The target was glutathione transferase from Ditylenchus, possibly a single domain of it.

Target sequence: MRARTGLAGKDDWEQAKVDEFADFHKDVQSKFHDFIFPADMAKSPEMASGAMKVAEEMFPYYERQLNTSADSGLLFPSITWADFAVADFFETIQQAYPIMWAGFPKLEEYRNKVHSLPQLSGYLHQRKVTPN

Starting antibody Fv, numbered sequentially along each chain: VH: DVQLQESGPSLVKPSQTLSLTCSVTGDSVTSGSWSWIRKFPGNRLEYMGFVDFSGDTYYNPSLKSRISITRDTSKNQYYLDLNSVTTEDTATYYCANKRLDYWGQGTLVTVSA VL: DIVLTQSPATLSVTPGNSVSLSCRASQSVDFLLHWYQQKSHESPRLLIKYASLLESGIPSRFSGSGSGTDFTLSINSVETEDFGMYFCQQSLSNPYTFGGGTKLEIK

Predicted starting complex, target first:
Amino acid sequence: MRARTGLAGKDDWEQAKVDEFADFHKDVQSKFHDFIFPADMAKSPEMASGAMKVAEEMFPYYERQLNTSADSGLLFPSITWADFAVADFFETIQQAYPIMWAGFPKLEEYRNKVHSLPQLSGYLHQRKVTPN
Amino acid sequence: DVQLQESGPSLVKPSQTLSLTCSVTGDSVTSGSWSWIRKFPGNRLEYMGFVDFSGDTYYNPSLKSRISITRDTSKNQYYLDLNSVTTEDTATYYCANKRLDYWGQGTLVTVSA
Amino acid sequence: DIVLTQSPATLSVTPGNSVSLSCRASQSVDFLLHWYQQKSHESPRLLIKYASLLESGIPSRFSGSGSGTDFTLSINSVETEDFGMYFCQQSLSNPYTFGGGTKLEIK
């Protein structure tokens, strides 16, 4: 799927790095799962503090990846599906724990940048028309 | 683990620039965000500022144009420059990561004529 | 700047007894409040992050609570190694600020 969408990366090396980063991203989502879901769950101060601890452990890896591709302001030199997957997850974090961005202003900027990209609507359109 | 160590002069004359070095081991200076904190006589702590992973700086407004925090990636060090010092800048200076869970041992800098 | 006011300034305690240290913020810092210990001739050591999260390697007799403007560091059954200075610090907004400290000393 990812290798055939034009958002997988420019070459075999970049595609492999995108796939490796996707595995990291799934681990982050897993560590956050019980702090966020079910979506209507009341969030206690203790849950908020716990979510921030996960962010402190894991979010620096997003920052390091952005720094390796600073010229693009994206996770990789070209836009990839990883940018949309990560920005979508960061929006979920925003809805659950808006205070979290006080510690990660560059990731907040990144989320906002990706959500403003015209390629996002194209990505969402392709995803919706794919039969499940 | 990350280790931090301050180095620099222990005595600086008024109006001069206080220049300190923090040597970082166990992490790359470009993979983290790095701070300077000082403790005045009387146990008052002041967060001076930090340089983030991308090289952008965030300074305490009370220090405005007097402070500069820079990095040297080849030496894995970051620096504090505080210009136009007065005796009120006498303090123990600490380097630390931005989240303040790793600290150097601190270095006392006295500003005196 | 967000001002953090710690009280009491000095707290005398007999080892084995429990104590609580207060930190009050001039405006809400949500849960972005942290606690540090500094013993004589040492660097500060992080004890509690985000009001209530105990750092790795810190004894479980330390605990933190509170949110918004009122925060408490508690030490259950104080030990002789616990004497020293305690500081709170907020990380909501620049500049980050510290409280004035509480000195914990033997009674």

All structures and binding outcomes here were predicted by computer rather than measured.

Trial 1, light L53P/L92F, greatly underperformed the starting design, the initial reference, in silico. Light Leu53 had rested against target Ser49 and Lys53, and light Leu92 against target Ile99. Proline restricts the backbone and phenylalanine adds bulk, but no reliable pose emerged to show which mattered.

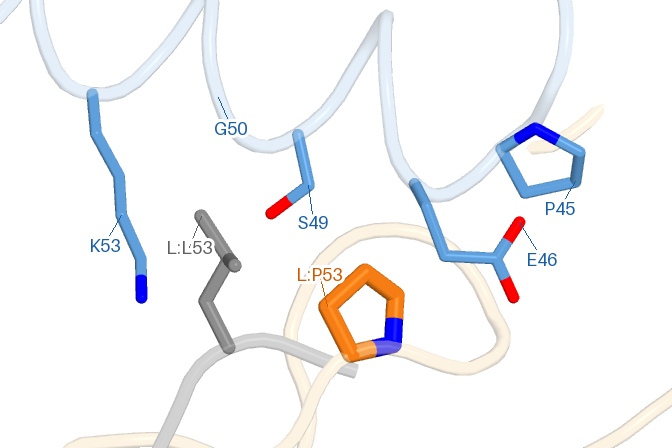
Light L53P near target Ser49 and Lys53, with the old side chain gray, the new one orange and target residues blue. The close-ups each come from a single predicted structure, whose polar contacts are dashed; a bond that most other predictions lack is treated as absent in the text.

In trial 2, heavy D52G/Y58F and light L53F/L92G, predicted affinity was much lower. The model could not place this variant confidently. The glycines removed heavy Asp52's salt bridge to target Lys106 and the side chain touching target Ile99, both plausible costs.

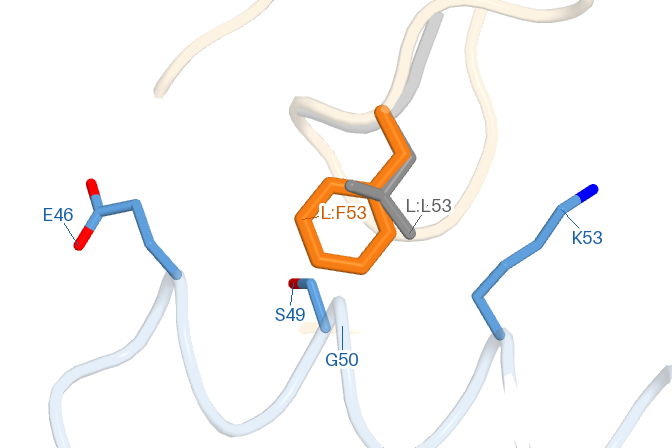
Light L53F overlaid on the reference pose, near target Ser49 and Lys53.

Trial 3, heavy T30D/K98F and light D30Y/L32F, was computed to be strongly unfavorable. Heavy Lys98 had hydrogen-bonded to the backbone of target Gly103, which a phenylalanine side chain cannot do. Both light positions had touched target Ile99, but their new contacts were uncertain.

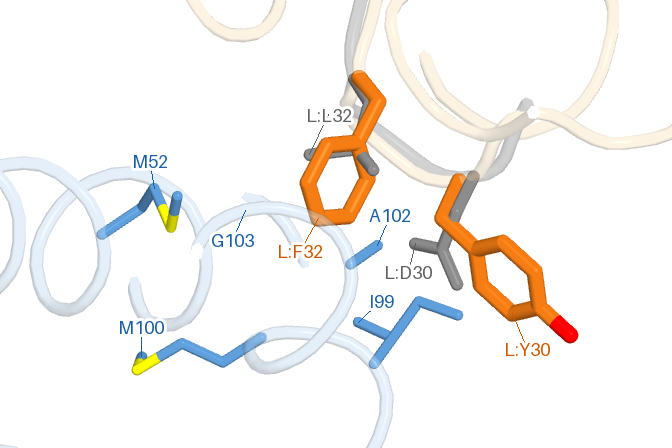
Light L32F/D30Y with target Met52, Ile99 and Ala102.

Trial 4, heavy D52Q/F53I/R99F and light L32R, came out far behind in the prediction, without a dependable pose. Glutamine removed a charge facing target Lys106, while isoleucine replaced a ring lying against target Glu63, Asn67 and Lys106. Heavy position 99 also lost its positive charge beside target Glu56.

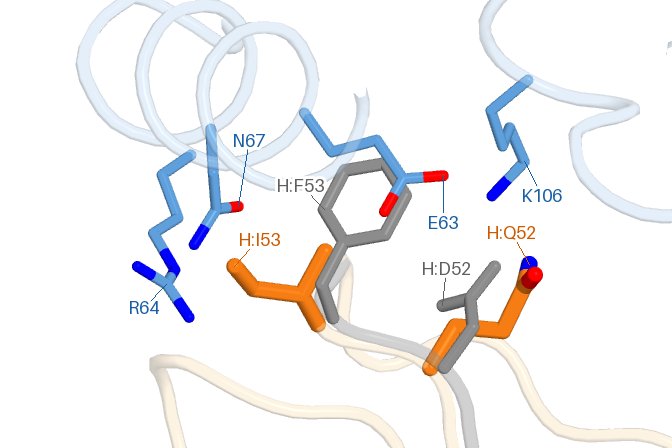
Heavy F53I/D52Q overlaid on the reference pose, near target Glu63, Asn67 and Lys106.

Trial 5, heavy D27L/D52G/S54I and light L53I, was expected to reduce affinity sharply. Heavy Asp52 and Ser54 had both made polar bonds to target Lys106. Stripping these partners from the lysine may have hurt, though the variant's pose was unresolved.

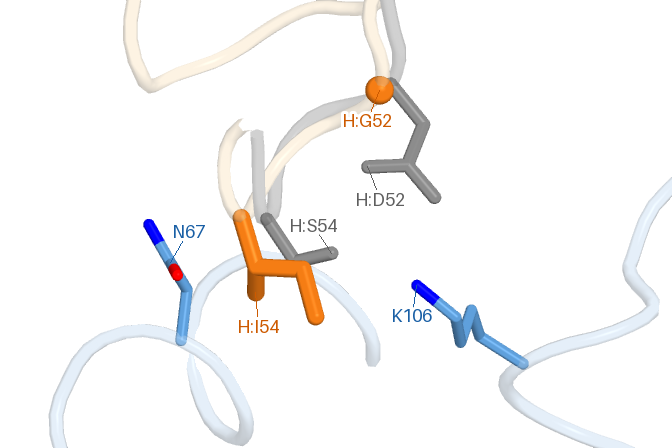
Heavy S54I/D52G overlaid on the reference pose, near target Asn67 and Lys106.

For trial 6, heavy D52W/F53Y and light L53H/L92W, predicted affinity fell steeply. No convincing complex was modelled. Heavy Asp52 had now been exchanged for small, polar and bulky neutral residues, always within losing combinations, hinting that its charge mattered more than its size.

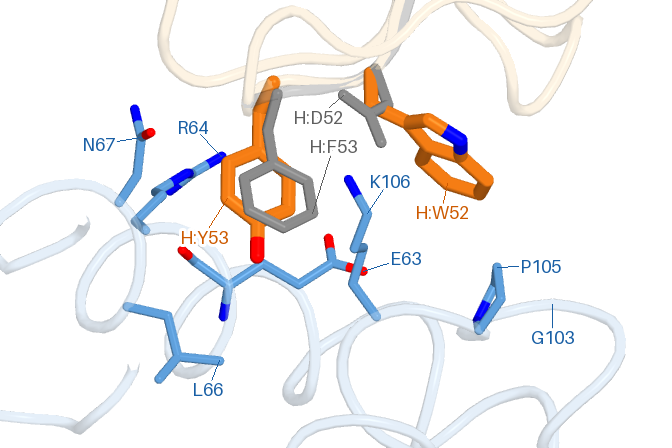
Heavy F53Y/D52W overlaid on the reference pose, near target Glu63, Asn67 and Lys106.

Trial 7, heavy F53Y/R99E and light L32D/S52T, underperformed badly in silico and gave no trustworthy pose. In the reference arrangement, heavy Glu99 would have faced the like charge of target Glu56, and light Asp32 the nonpolar target Ile99. Either mismatch could have contributed.

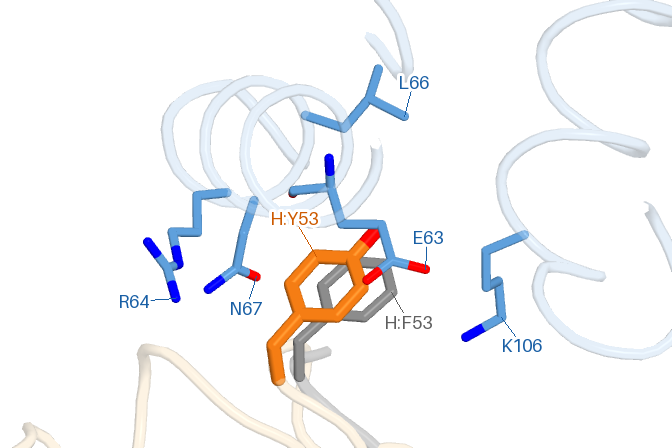
Heavy F53Y overlaid on the reference pose, near target Glu63, Asn67 and Lys106.

Trial 8, heavy K98F and light D30Y, also came out far behind in the prediction. This pair from trial 3 was enough to leave the pose uncertain. It altered residues that had contacted target Gly103 and Ile99, respectively, without separating their effects.

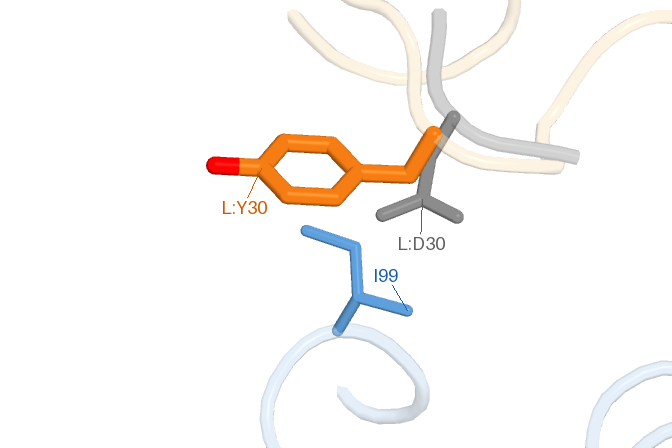
Light D30Y beside target Ile99.

Trial 9, heavy V29I/G32D and light D30Y/S52Y, outperformed the reference in silico and replaced it. Light Ser52 had only grazed target Ser49, whereas tyrosine reached target Pro45 and Glu46, and light Ser67 also met that proline. This wider coverage may have helped, since neither heavy mutation made steady contact.

Light Tyr30 kept the contact with target Ile99, shifting suspicion for trials 3 and 8 toward heavy K98F. However, heavy Lys98 lost its hydrogen bond here too, so that bond alone could not explain those results.

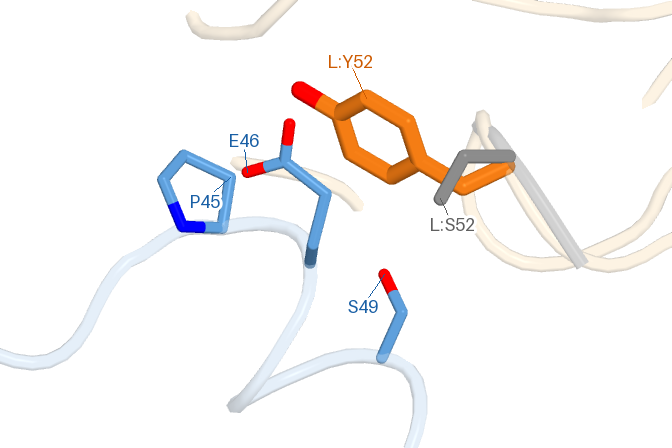
Light S52Y with target Pro45, Glu46 and Ser49.

Trial 10, heavy S31Q/D52W/F53R and light Y50V, was computed to be highly unfavorable, with no settled pose. Light Tyr50 had lain across target Ser49, Met52 and Glu56 and hydrogen-bonded to the glutamate. Valine offered neither that reach nor a hydroxyl. The heavy mutations also traded an acid for a base near target Lys106.

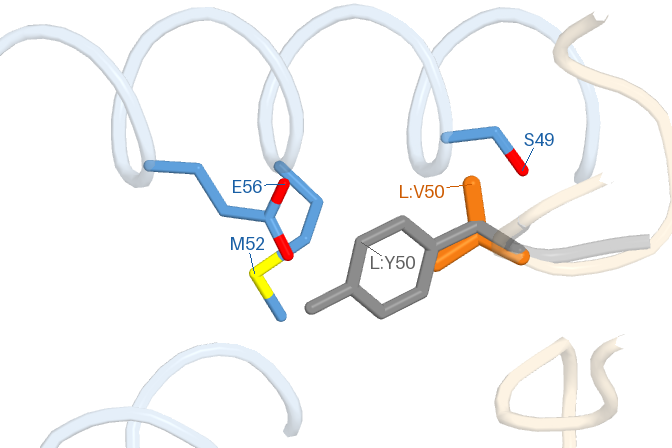
Light Y50V overlaid on the reference pose, near target Ser49, Met52 and Glu56.

With trial 11, heavy R99S and light Y30Q/Y52W/S91I, predicted affinity was far lower. Heavy Arg99 had formed a salt bridge with target Glu56, which serine scarcely reached. Light Trp52 touched target Glu46 and Ser49 but left Pro45, while light Gln30 still met target Ile99. These losses apparently outweighed heavy Lys98's restored hydrogen bond.

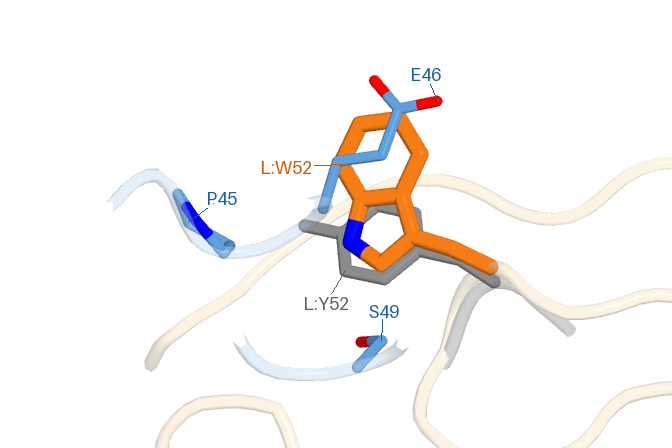
Light Y52W with target Pro45, Glu46 and Ser49.

Trial 12, heavy S33E and light L32F/L53I/N94L, came out ahead in the prediction and became the reference. Light Leu32 had touched only target Ile99, but phenylalanine also covered Met52 and Ala102, plausibly fitting this nonpolar patch better. Heavy Arg99 gained a hydrogen bond to the backbone of target Gly103.

The gain came despite heavy Glu33 lying near the like-charged target Glu63, and light Ile53 keeping target Lys53 but leaving Ser49. Light L32F and L53I had each appeared in a losing trial, showing how a combination could mask an acceptable mutation.

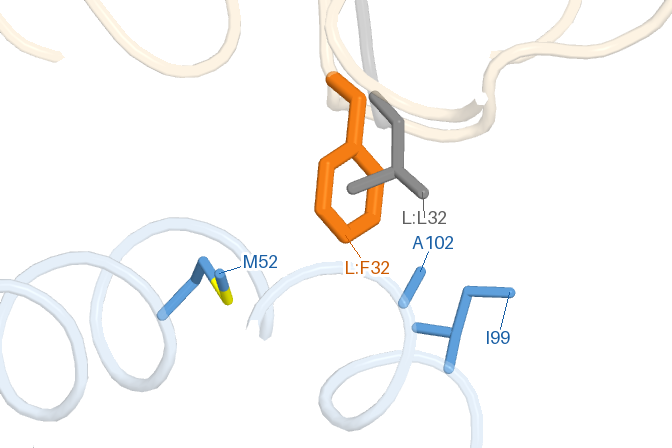
Light L32F with target Met52, Ile99 and Ala102.

Trial 13, heavy R99K and light F32Y/Y52I/E55G, was expected to reduce affinity greatly. Although still positive, heavy Lys99 lost arginine's salt bridge to target Glu56 and its contacts with Gly103 and Phe104, suggesting that charge alone was insufficient. Light Gly55 gave up a salt bridge to target Lys53, and light Ile52 missed target Pro45. Light Tyr32 added hydrogen bonds to the target backbone at Ile99, Met100 and Gly103 without rescuing the variant.

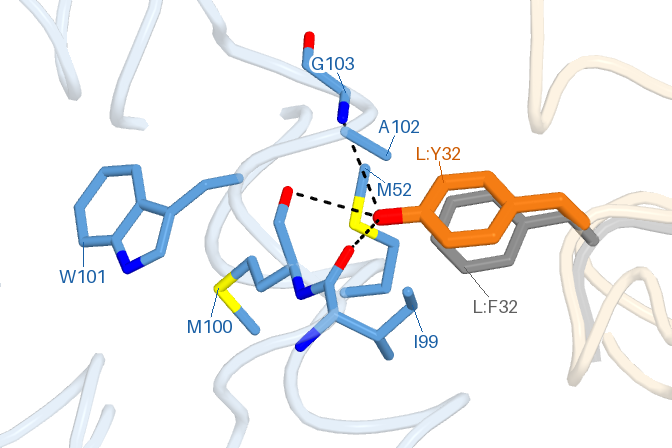
Light F32Y with target Met52, Ile99, Met100 and Gly103.

Trial 14, heavy S31L and light F31L/F32L/Y50L, underperformed by a wide margin in silico. Light Leu31 slipped from target Ser49, Met52 and Ile99, touching only Pro45 and Ala48. Light Leu32 retained just target Met52, and light Leu50 lost target Glu56. Leucine was nonpolar but apparently could not match the rings' coverage.

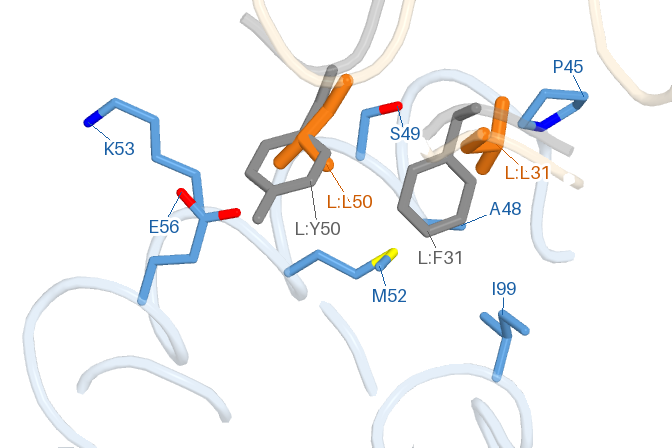
Light Y50L/F31L with target Ala48, Ser49, Met52, Glu56 and Ile99.

Trial 15, heavy F53L/S54A and light Y50F/L92A, was computed to be very unfavorable. Light Phe50 lacked the hydroxyl for bonding to target Glu56. Smaller side chains also replaced heavy Phe53, beside target Pro60, Glu63 and Arg64, and light Leu92, beside target Ile99. The uncertain pose left the cause open.

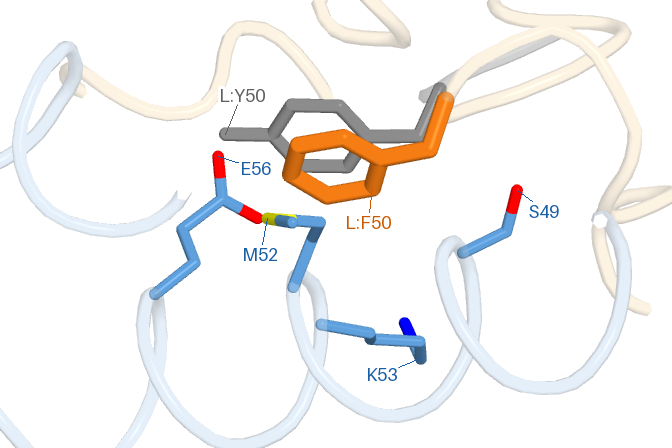
Light Y50F with target Ser49, Met52, Lys53 and Glu56.

Trial 16, heavy T30L/W34V, was expected to enhance affinity and became the reference. Neither new side chain steadily touched the target. Instead, heavy Ile29 settled against target Pro60 and Tyr61 and took over from heavy Ser31 in making a backbone hydrogen bond to target Arg64. Heavy Glu33 also escaped its unfavorable proximity to target Glu63. The benefit therefore seemed indirect, perhaps from a reshaped CDR-H1 loop.

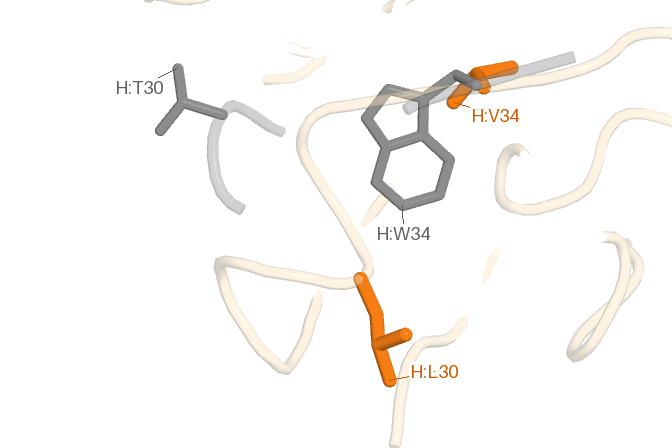
Heavy T30L/W34V, with the old binder overlaid on the new pose and no target residue close enough to draw.

This design was the best overall, with a confidently modelled interface and much higher predicted affinity than the start. It carried heavy V29I/T30L/G32D/S33E/W34V and light D30Y/L32F/S52Y/L53I/N94L.

Final sequences: VH: DVQLQESGPSLVKPSQTLSLTCSVTGDSILSDEVSWIRKFPGNRLEYMGFVDFSGDTYYNPSLKSRISITRDTSKNQYYLDLNSVTTEDTATYYCANKRLDYWGQGTLVTVSA VL: DIVLTQSPATLSVTPGNSVSLSCRASQSVYFFLHWYQQKSHESPRLLIKYAYILESGIPSRFSGSGSGTDFTLSINSVETEDFGMYFCQQSLSLPYTFGGGTKLEIK

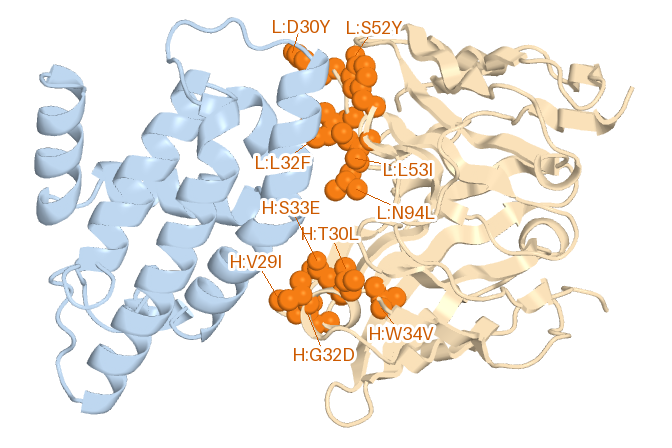
The final complex, with the target pale blue, the binder pale orange and the mutated side chains as orange spheres.

Because mutations came in groups, each position's preference remained an inference. The predictions favored aromatic side chains at light positions 30, 31 and 32, with leucine at light 92, over the patch around target Met52, Ile99 and Ala102. They favored tyrosine at light 52 to reach target Pro45, and at light 50 to combine packing with a hydrogen bond to target Glu56. On the heavy chain, Ile29 and Phe53 supplied packing along the target helix from Pro60 to Asn67.

Around these contacts, the predictions favored complementary charges: heavy Arg99 and light Lys49 for target Glu56, heavy Asp52 and Asp56 for target Lys106, heavy Asp32 and Glu33 for target Arg64, and light Glu55 for target Lys53. They disfavored combinations that replaced heavy Asp52, Phe53, Lys98 or Arg99, or light Tyr50 or Leu92, even conservatively, as well as those that shrank the light-chain rings or put a charge at light position 32.